The binder, an antibody Fv, covers a mostly helical surface on a KH domain of human poly(rC)-binding protein 2. Leucines, isoleucines, a methionine and a tyrosine make much of this surface hydrophobic, and it also takes in a few charged side chains, part of a strand and a glycine-rich loop.

Target sequence: TTSHELTIPNDLIGCIIGRQGAKINEIRQMSGAQIKIANPVEGSTDRQVTITGSAASISLAQYLI

Starting Fv: VH: EVQLVQSGAEVKKPGASVKVSCKASGYTFTNYAIHWVRQAPGQGLEWIGYILPKVSFTTYRRKFQGRVTMTADTSTSTVYMELSSLRSEDTAVYYCAREERRIASHWLDYWGQGTLVTVSS VL: DVQVTQSPSSLSASVGDRVTITCRSSQSHIQSDGNNLLSWYLHKPGKAPQLLIYEASNRASGVPDRFSGSGSGTDFTLTISSLQPEDFATYYCQQADSLSSTFGQGTKVEIK

The two are predicted to dock like this:
Amino acid sequence: TTSHELTIPNDLIGCIIGRQGAKINEIRQMSGAQIKIANPVEGSTDRQVTITGSAASISLAQYLI
Amino acid sequence: EVQLVQSGAEVKKPGASVKVSCKASGYTFTNYAIHWVRQAPGQGLEWIGYILPKVSFTTYRRKFQGRVTMTADTSTSTVYMELSSLRSEDTAVYYCAREERRIASHWLDYWGQGTLVTVSS
Amino acid sequence: DVQVTQSPSSLSASVGDRVTITCRSSQSHIQSDGNNLLSWYLHKPGKAPQLLIYEASNRASGVPDRFSGSGSGTDFTLTISSLQPEDFATYYCQQADSLSSTFGQGTKVEIK
């Protein structure tokens, strides 16, 4: 397994998480990837997102995002 | 120039299957999902599903689950949609379309010319 | 499934008229405010659909300035500021999620 990191604007992270986390959980299930969204960082307009899994799982998770 | 070229018209009997091809050119085939959309006579556009060739991921509208199969051949940059157990209401023009995507947004920017599938007894 | 309703289903108009078509999603917007996930397409008989507007308000390449899109959340509009002869067609909105897509039922714009 490997990890891939990406940066997503704070104003878009809500779209990826979805209501009560439903969207991000669906993406986790469909891709088979682990997806971690870092806590907000003071002064930053972006959030760090780490995707971990097989190359195929990471690719699908990125696409669904 | 991005192009999606579909296979020719088909005439089928009820209960048969049809397989429509969509050959892509002008872009990196594996990076974009291909959607299938149909329009029956007198009806609007109806989404069927998509395939992401890079990982062979598919998702289908619930009404088509069990009857539709989408596949991709990366060596020829071609996707296929097979619809089985055909009924007269499946008579439609079938389109493939390329999905352009950004974080949290996507749309269908290029479309194939359409393939008429006629199901008649 | 998300339902997407266009209004009106058809309209008659003359060249030069201002035309407004609306599209409403039946679900409260799951992709929060920052996502204008609605696109607009033009479809003429015998031709493939053509993308007009993406992300609610951005014109696709080659689309004339008379086409504009606006809206957010559940309510979106397509406006044609001065209707031209080539604009008589059926217009569709599309709302898409990462795993699914829904088209509105279409709005046919006819010559008065």

Every complex described here is a computed model, and each binding outcome is predicted from those models rather than measured. Binder residues carry the prefix HC (heavy chain) or LC (light chain), and unprefixed residues belong to the target. Numbering is sequential along each chain and follows no antibody scheme. Each variant is built on and compared with the parent, the best design up to that point.

The first variant, HC L52F, alters a CDR-H2 leucine that rests against Tyr63. It is predicted to be tolerated, with no clear gain, and the parent stays. The phenylalanine still meets Tyr63 and HC Tyr50 joins it, but HC Ala33 and HC Arg101 lose their hydrogen bonds to that residue. Added packing and lost polar contacts may cancel.

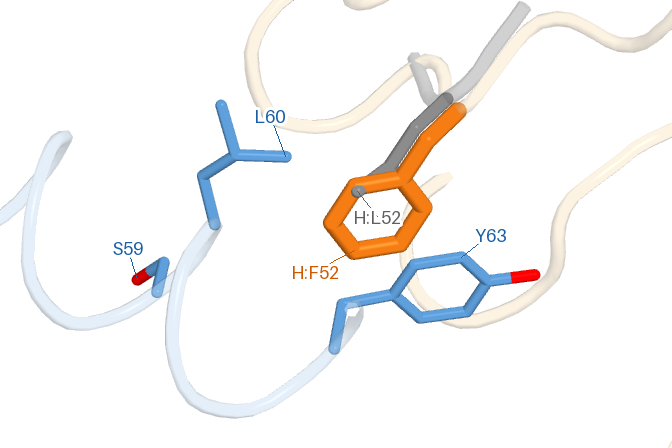
HC L52F beside Ser59, Leu60 and Tyr63, with the old side chain in gray, the new one in orange and target residues in blue. Throughout, dashed lines are the polar contacts of just the one model drawn; a bond that most other predictions lack is treated as absent in the text.

HC I103L moves the branch point of a CDR-H3 side chain that lies against Ile8 and Leu12. The modelled interface neither improves nor deteriorates, so isoleucine remains. Leucine additionally reaches Ile16 and Ile65, while the salt bridge from LC Asp97 to Lys23 disappears, possibly offsetting the wider hydrophobic contact.

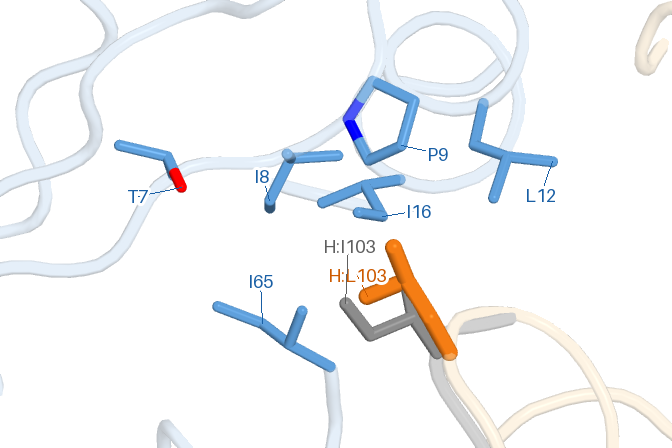
HC I103L among Ile8, Leu12, Ile16 and Ile65.

In CDR-L1, LC G34W replaces a glycine that has no lasting contact with the target. The substitution is predicted to be harmless but no help, and is not kept. Tryptophan finds no steady partner either, so despite some shifts elsewhere its large ring seems to go unused.

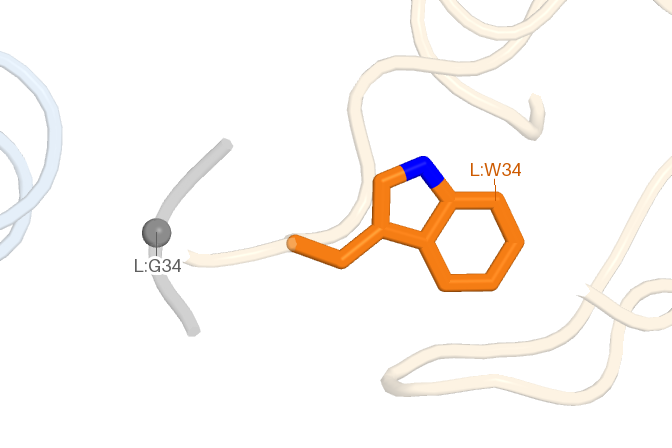
LC G34W, with the old binder overlaid on the new pose and no target residue near enough to draw.

HC H106R + LC Q31Y changes a CDR-H3 histidine with no steady contact and a CDR-L1 glutamine that only grazes Cys15. The pair is predicted to stabilize the complex greatly and becomes the parent. HC Arg106 hydrogen-bonds to the backbone of Tyr63, while HC Ala33 and HC Arg101 give up their bonds to that residue. LC Tyr31 lies across Gly14, Gly18 and Arg19, and LC Ser98 gains a hydrogen bond to Lys23. Arginine's reach suits an exposed backbone carbonyl, and a flat ring can sit close over glycines, but this variant alone cannot divide the credit.

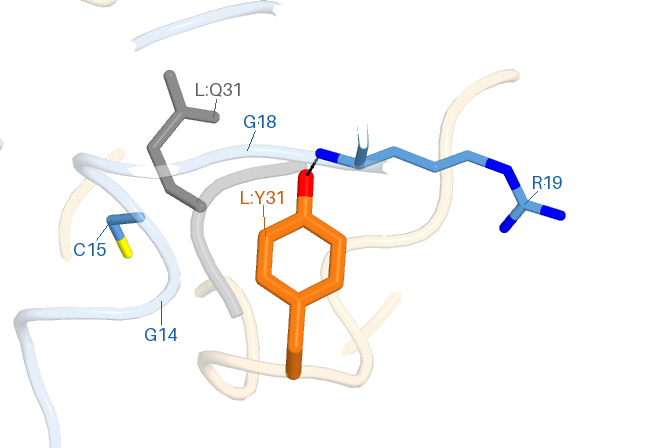
LC Q31Y near Gly14, Cys15, Gly18 and Arg19, with the old binder overlaid on the new pose.

LC Y31T removes the ring that covers Gly14, Gly18 and Arg19. This is predicted to be tolerated, leaving the parent as it is. Threonine makes no steady contact, although LC Ile30 picks up Gly14. Since the ring appears dispensable, HC H106R probably supplies most of the preceding gain.

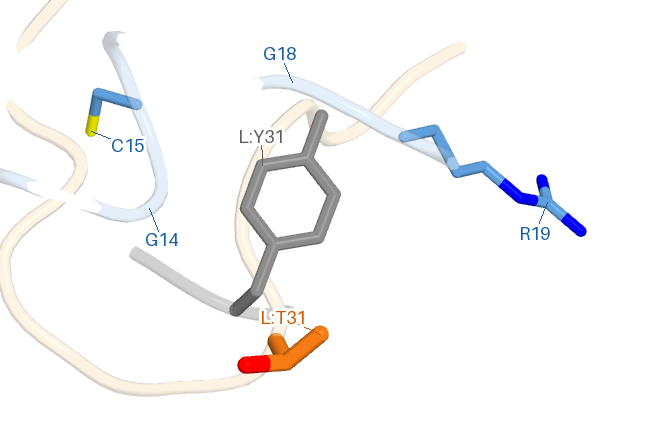
LC Y31T beside Gly14, Cys15, Gly18 and Arg19.

HC I103L returns on the current parent, where the isoleucine again touches Ile8 and Leu12. Here it is predicted to be severely damaging and is dropped. Leucine holds only Leu12, and neighbouring HC Ala104 loses its main-chain hydrogen bond with Ile65. The β-branched isoleucine may help position the loop in this parent, though the earlier neutral result shows that the need depends on context.

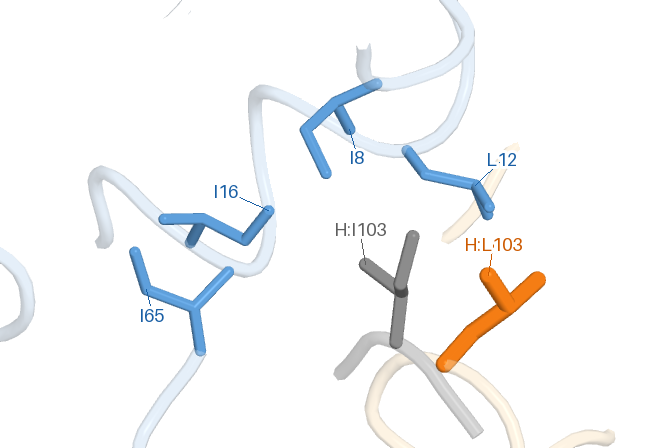
HC I103L with Ile8, Leu12, Ile16 and Ile65.

LC Y31D puts an acid in place of the tyrosine lying over Gly14, Gly18 and Arg19. The modelled interface deteriorates, and tyrosine stays. Aspartate touches Arg19 and bonds to the Gln20 backbone, and nearby CDR-L1 residues form hydrogen bonds with Arg19, while LC Ser98 loses its bond to Lys23. These mostly favorable-looking changes do not readily explain the decline.

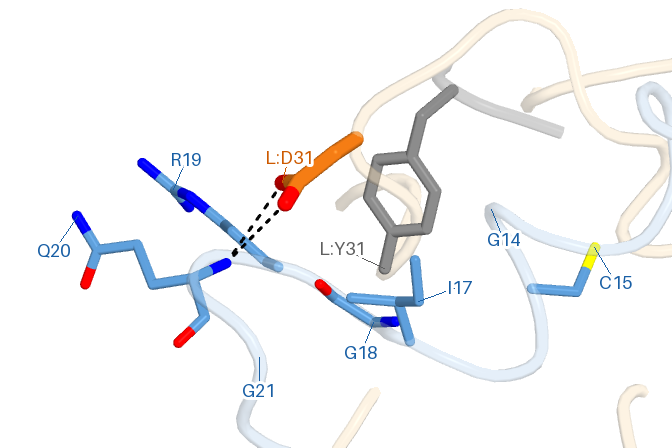
LC Y31D near Gly14, Gly18, Arg19 and Gln20.

HC A33T enlarges a CDR-H1 alanine that just brushes Tyr63. It is predicted to destabilize the complex sharply and is rejected. The model gives no reliable placement for the binder, so new contacts cannot be read. One possibility is that a branched side chain crowds the space Tyr63 occupies.

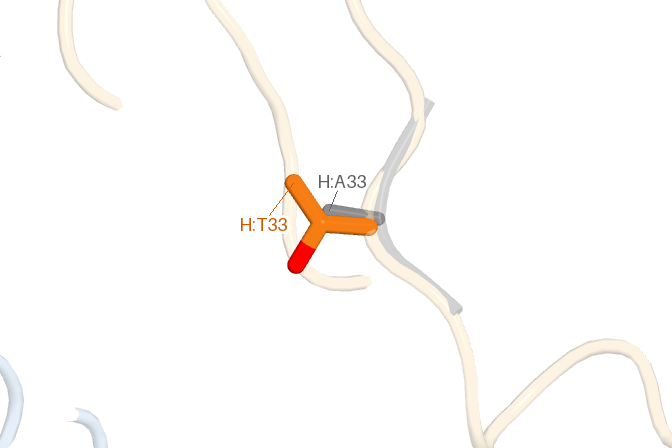
HC A33T, with the old binder superimposed on the new pose and no target residue within drawing range.

With HC R101F, an aromatic ring replaces a CDR-H3 arginine that leans on Tyr63. The substitution is predicted to be harmful and is not carried forward. Phenylalanine keeps that contact, but HC Tyr50 parts from Tyr63 and LC Tyr31 from Gly14, even as other contacts appear. Arginine's long, flexible, charged side chain may fit here in a way that a hydrophobic one cannot.

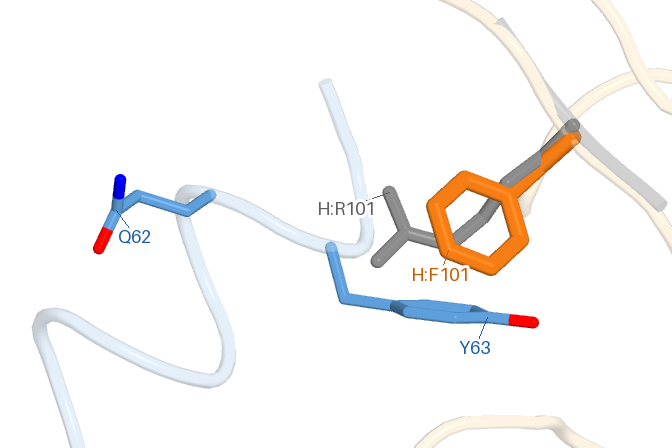
HC R101F next to Gln62 and Tyr63.

HC V55S + LC S32V exchanges a CDR-H2 valine at the fringe of Ser59 and Leu60 and a CDR-L1 serine that touches Cys15. Together they are predicted to be harmless, and the parent is unchanged. HC Ser55 has no steady contact, whereas LC Val32 covers both Gly14 and Cys15. Each substitution could be neutral, or a small loss could balance a small gain.

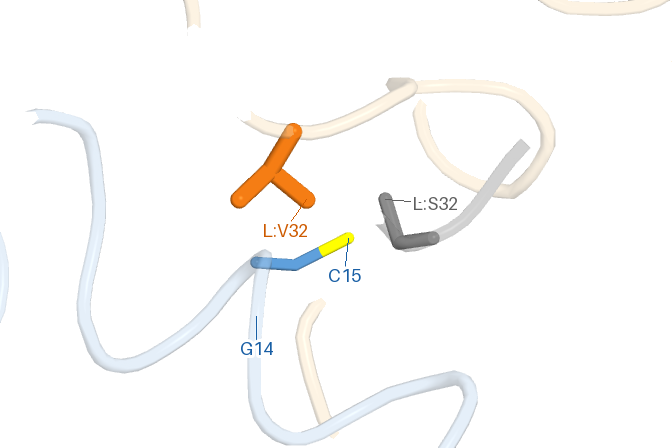
LC S32V against Gly14 and Cys15, with the old binder overlaid on the new pose.

HC L52F is now made on the parent carrying HC Arg106 and LC Tyr31, in which the leucine still contacts Tyr63. This time it is predicted to be advantageous, and the variant becomes the parent. Phenylalanine has the same partner and plausibly offers it a broader, aromatic surface. The hydrogen bonds to Tyr63 lost on the first attempt are already absent from this background, which may be why the ring now pays off.

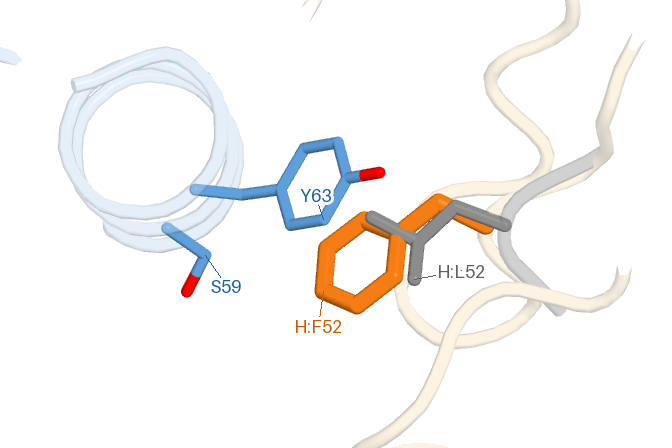
HC L52F beside Ser59 and Tyr63.

HC R101L swaps the arginine lying against Tyr63 for a shorter aliphatic residue. The modelled interface deteriorates badly, so arginine is retained. No dependable binding arrangement emerges. Taken with the phenylalanine result at this position, this suggests that hydrophobicity alone cannot replace arginine's length or charge.

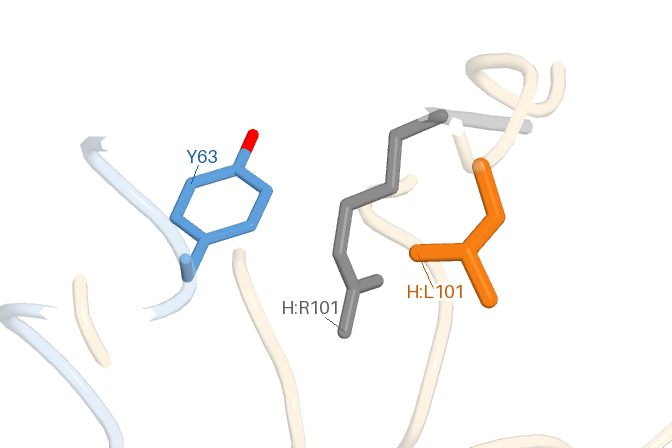
HC R101L shown with Tyr63.

LC S28E adds a negative charge at a CDR-L1 serine that makes no steady contact. It is predicted to be slightly helpful and is taken into the parent. The glutamate only skims Arg19, and the other contacts hold. A loose attraction between opposite charges would fit so small a gain.

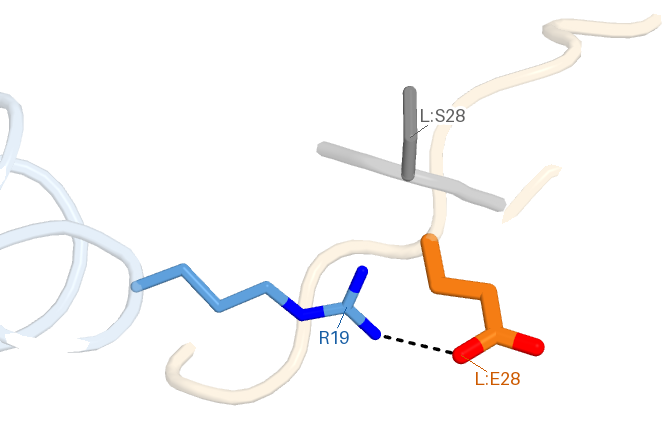
LC S28E near Arg19, with the old binder superimposed on the new pose.

HC R106G strips away the side chain that hydrogen-bonds to the Tyr63 backbone. This is predicted to be highly damaging and is discarded. The binder no longer settles into a trustworthy pose. Both the missing bond and glycine's flexibility could contribute, and the result supports HC Arg106 as the main source of the earlier large gain.

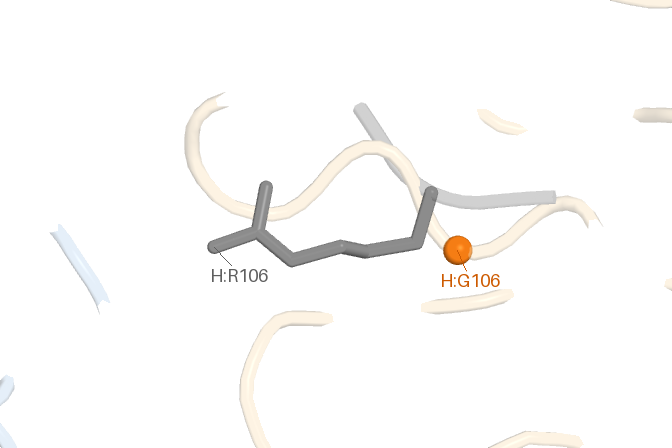
HC R106G, with the old binder overlaid on the new pose and no target residue close enough to show.

LC Y31D is repeated on a parent whose tyrosine covers Gly14 and Gly18. It is now predicted to be tolerated, though without a gain that would displace the parent. Aspartate lightly touches Gly14 and Cys15, LC Asn35 reaches Cys15, and LC Leu99 leaves Met30. The tyrosine no longer contacts Arg19 in this parent, so there may be less to lose than before.

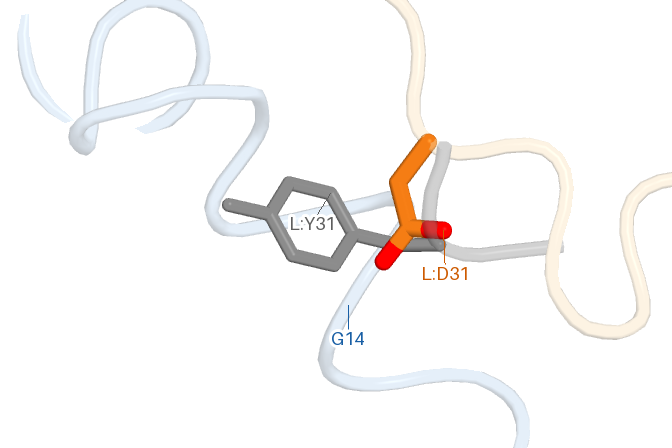
LC Y31D by Gly14, with the old binder overlaid on the new pose.

In CDR-H2, HC F57K replaces a ring that spans Met30, Leu60 and Leu64. The substitution is predicted to destabilize the complex, and phenylalanine stays. Lysine retains only Leu60, and LC Leu99 also loses Leu64. A narrow, charged chain probably covers this hydrophobic patch poorly, and new hydrogen bonds elsewhere do not appear to compensate.

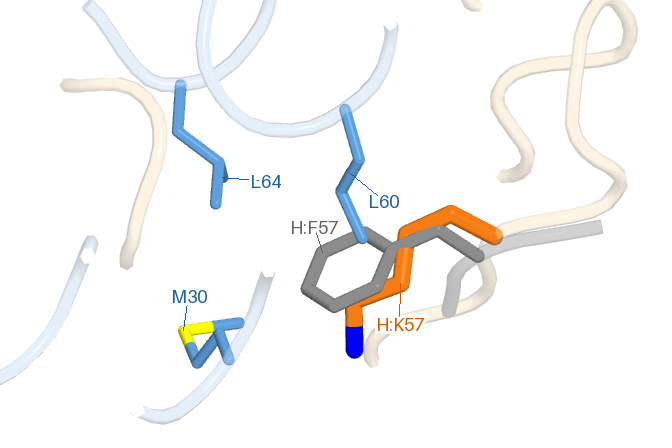
HC F57K facing Met30, Leu60 and Leu64.

HC V55D introduces a carboxylate where valine rests on Leu60. It is predicted to be very harmful and is set aside. The resulting pose is too uncertain to interpret. Serine is tolerated here, albeit in a paired variant on an earlier parent, so charge beside a hydrophobic surface is a likelier cause than the loss of valine itself.

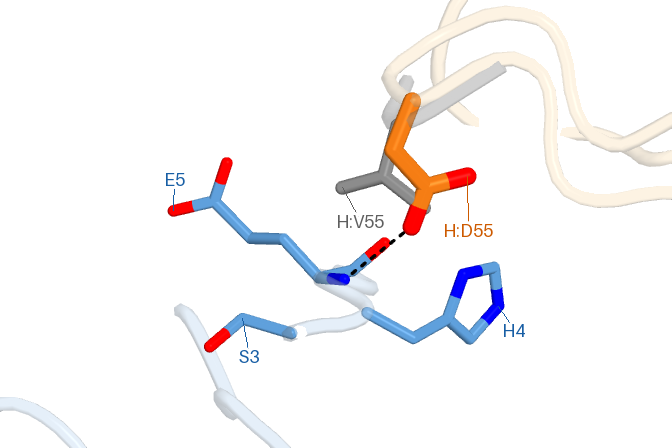
HC V55D with Ser3, His4 and Glu5, the old binder superimposed on the new pose.

LC L99T shortens a CDR-L3 leucine that contacts Glu26, Met30 and Leu64. The modelled interface deteriorates, and the parent keeps leucine. Threonine hydrogen-bonds to Lys23 and Glu26 and still touches Met30, but it falls short of Leu64. HC Phe57 loses Leu64 as well, and HC Ile103 loses Ile8. The added polar bonds seem to be worth less than the hydrophobic cover given up.

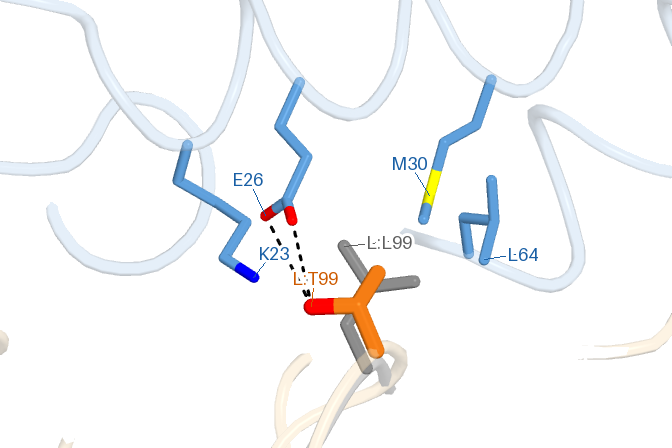
LC L99T among Lys23, Glu26, Met30 and Leu64.

HC R101V + LC I30Y alters the arginine against Tyr63 and a CDR-L1 isoleucine against Arg19. The combination is predicted to destabilize the complex greatly and is not adopted. HC Val101 still meets Tyr63 and LC Tyr30 covers Gly18 and Arg19, but packing is lost between HC Glu99 and Tyr63, HC Phe57 and Leu64, and LC Leu99 and Met30. The other replacements of HC Arg101 make the valine a reasonable suspect, although the effects of the two substitutions cannot be separated.

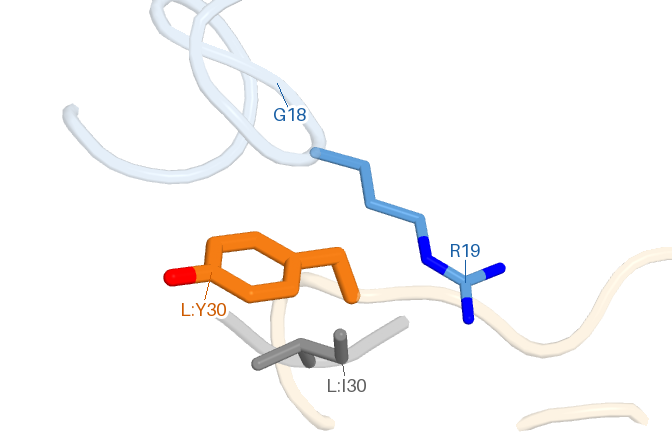
LC I30Y beside Gly18 and Arg19.

The best design overall carries HC L52F + HC H106R + LC S28E + LC Q31Y. It is predicted to form a far more stable complex than the starting Fv, with moderate confidence in the modelled interface.

Final Fv: VH: EVQLVQSGAEVKKPGASVKVSCKASGYTFTNYAIHWVRQAPGQGLEWIGYIFPKVSFTTYRRKFQGRVTMTADTSTSTVYMELSSLRSEDTAVYYCAREERRIASRWLDYWGQGTLVTVSS VL: DVQVTQSPSSLSASVGDRVTITCRSSQEHIYSDGNNLLSWYLHKPGKAPQLLIYEASNRASGVPDRFSGSGSGTDFTLTISSLQPEDFATYYCQQADSLSSTFGQGTKVEIK

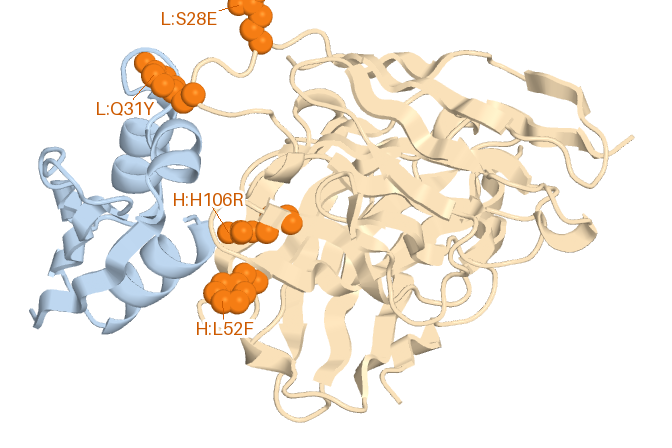
The whole final complex, with the target in pale blue, the binder in pale orange and side chains that differ from the start as orange spheres.

On this target, the predictions favor a binder that closely surrounds Tyr63. That means a small residue at HC Ala33, aromatic rings at HC Tyr50 and HC Phe52, a hydrogen-bonding partner at HC Glu99, HC Arg101 lying against the tyrosine and HC Arg106 reaching its backbone. They also favor hydrophobic cover for Met30, Leu60 and Leu64, supplied by HC Phe57 and LC Leu99, with a small uncharged residue at HC Val55. HC Ile103 is best left on Ile8 and Leu12, next to the main-chain bond between HC Ala104 and Ile65. CDR-L1 is more forgiving: LC Glu28 near Arg19 offers a slight predicted benefit, and LC Tyr31 can often be replaced.

The predictions argue against enlarging HC Ala33, replacing HC Arg101 or HC Arg106, putting charge against Leu60, or trading cover of Leu64 for hydrogen bonds. They also suggest retesting a substitution whenever the parent changes, since HC L52F, HC I103L and LC Y31D each fare differently in different backgrounds.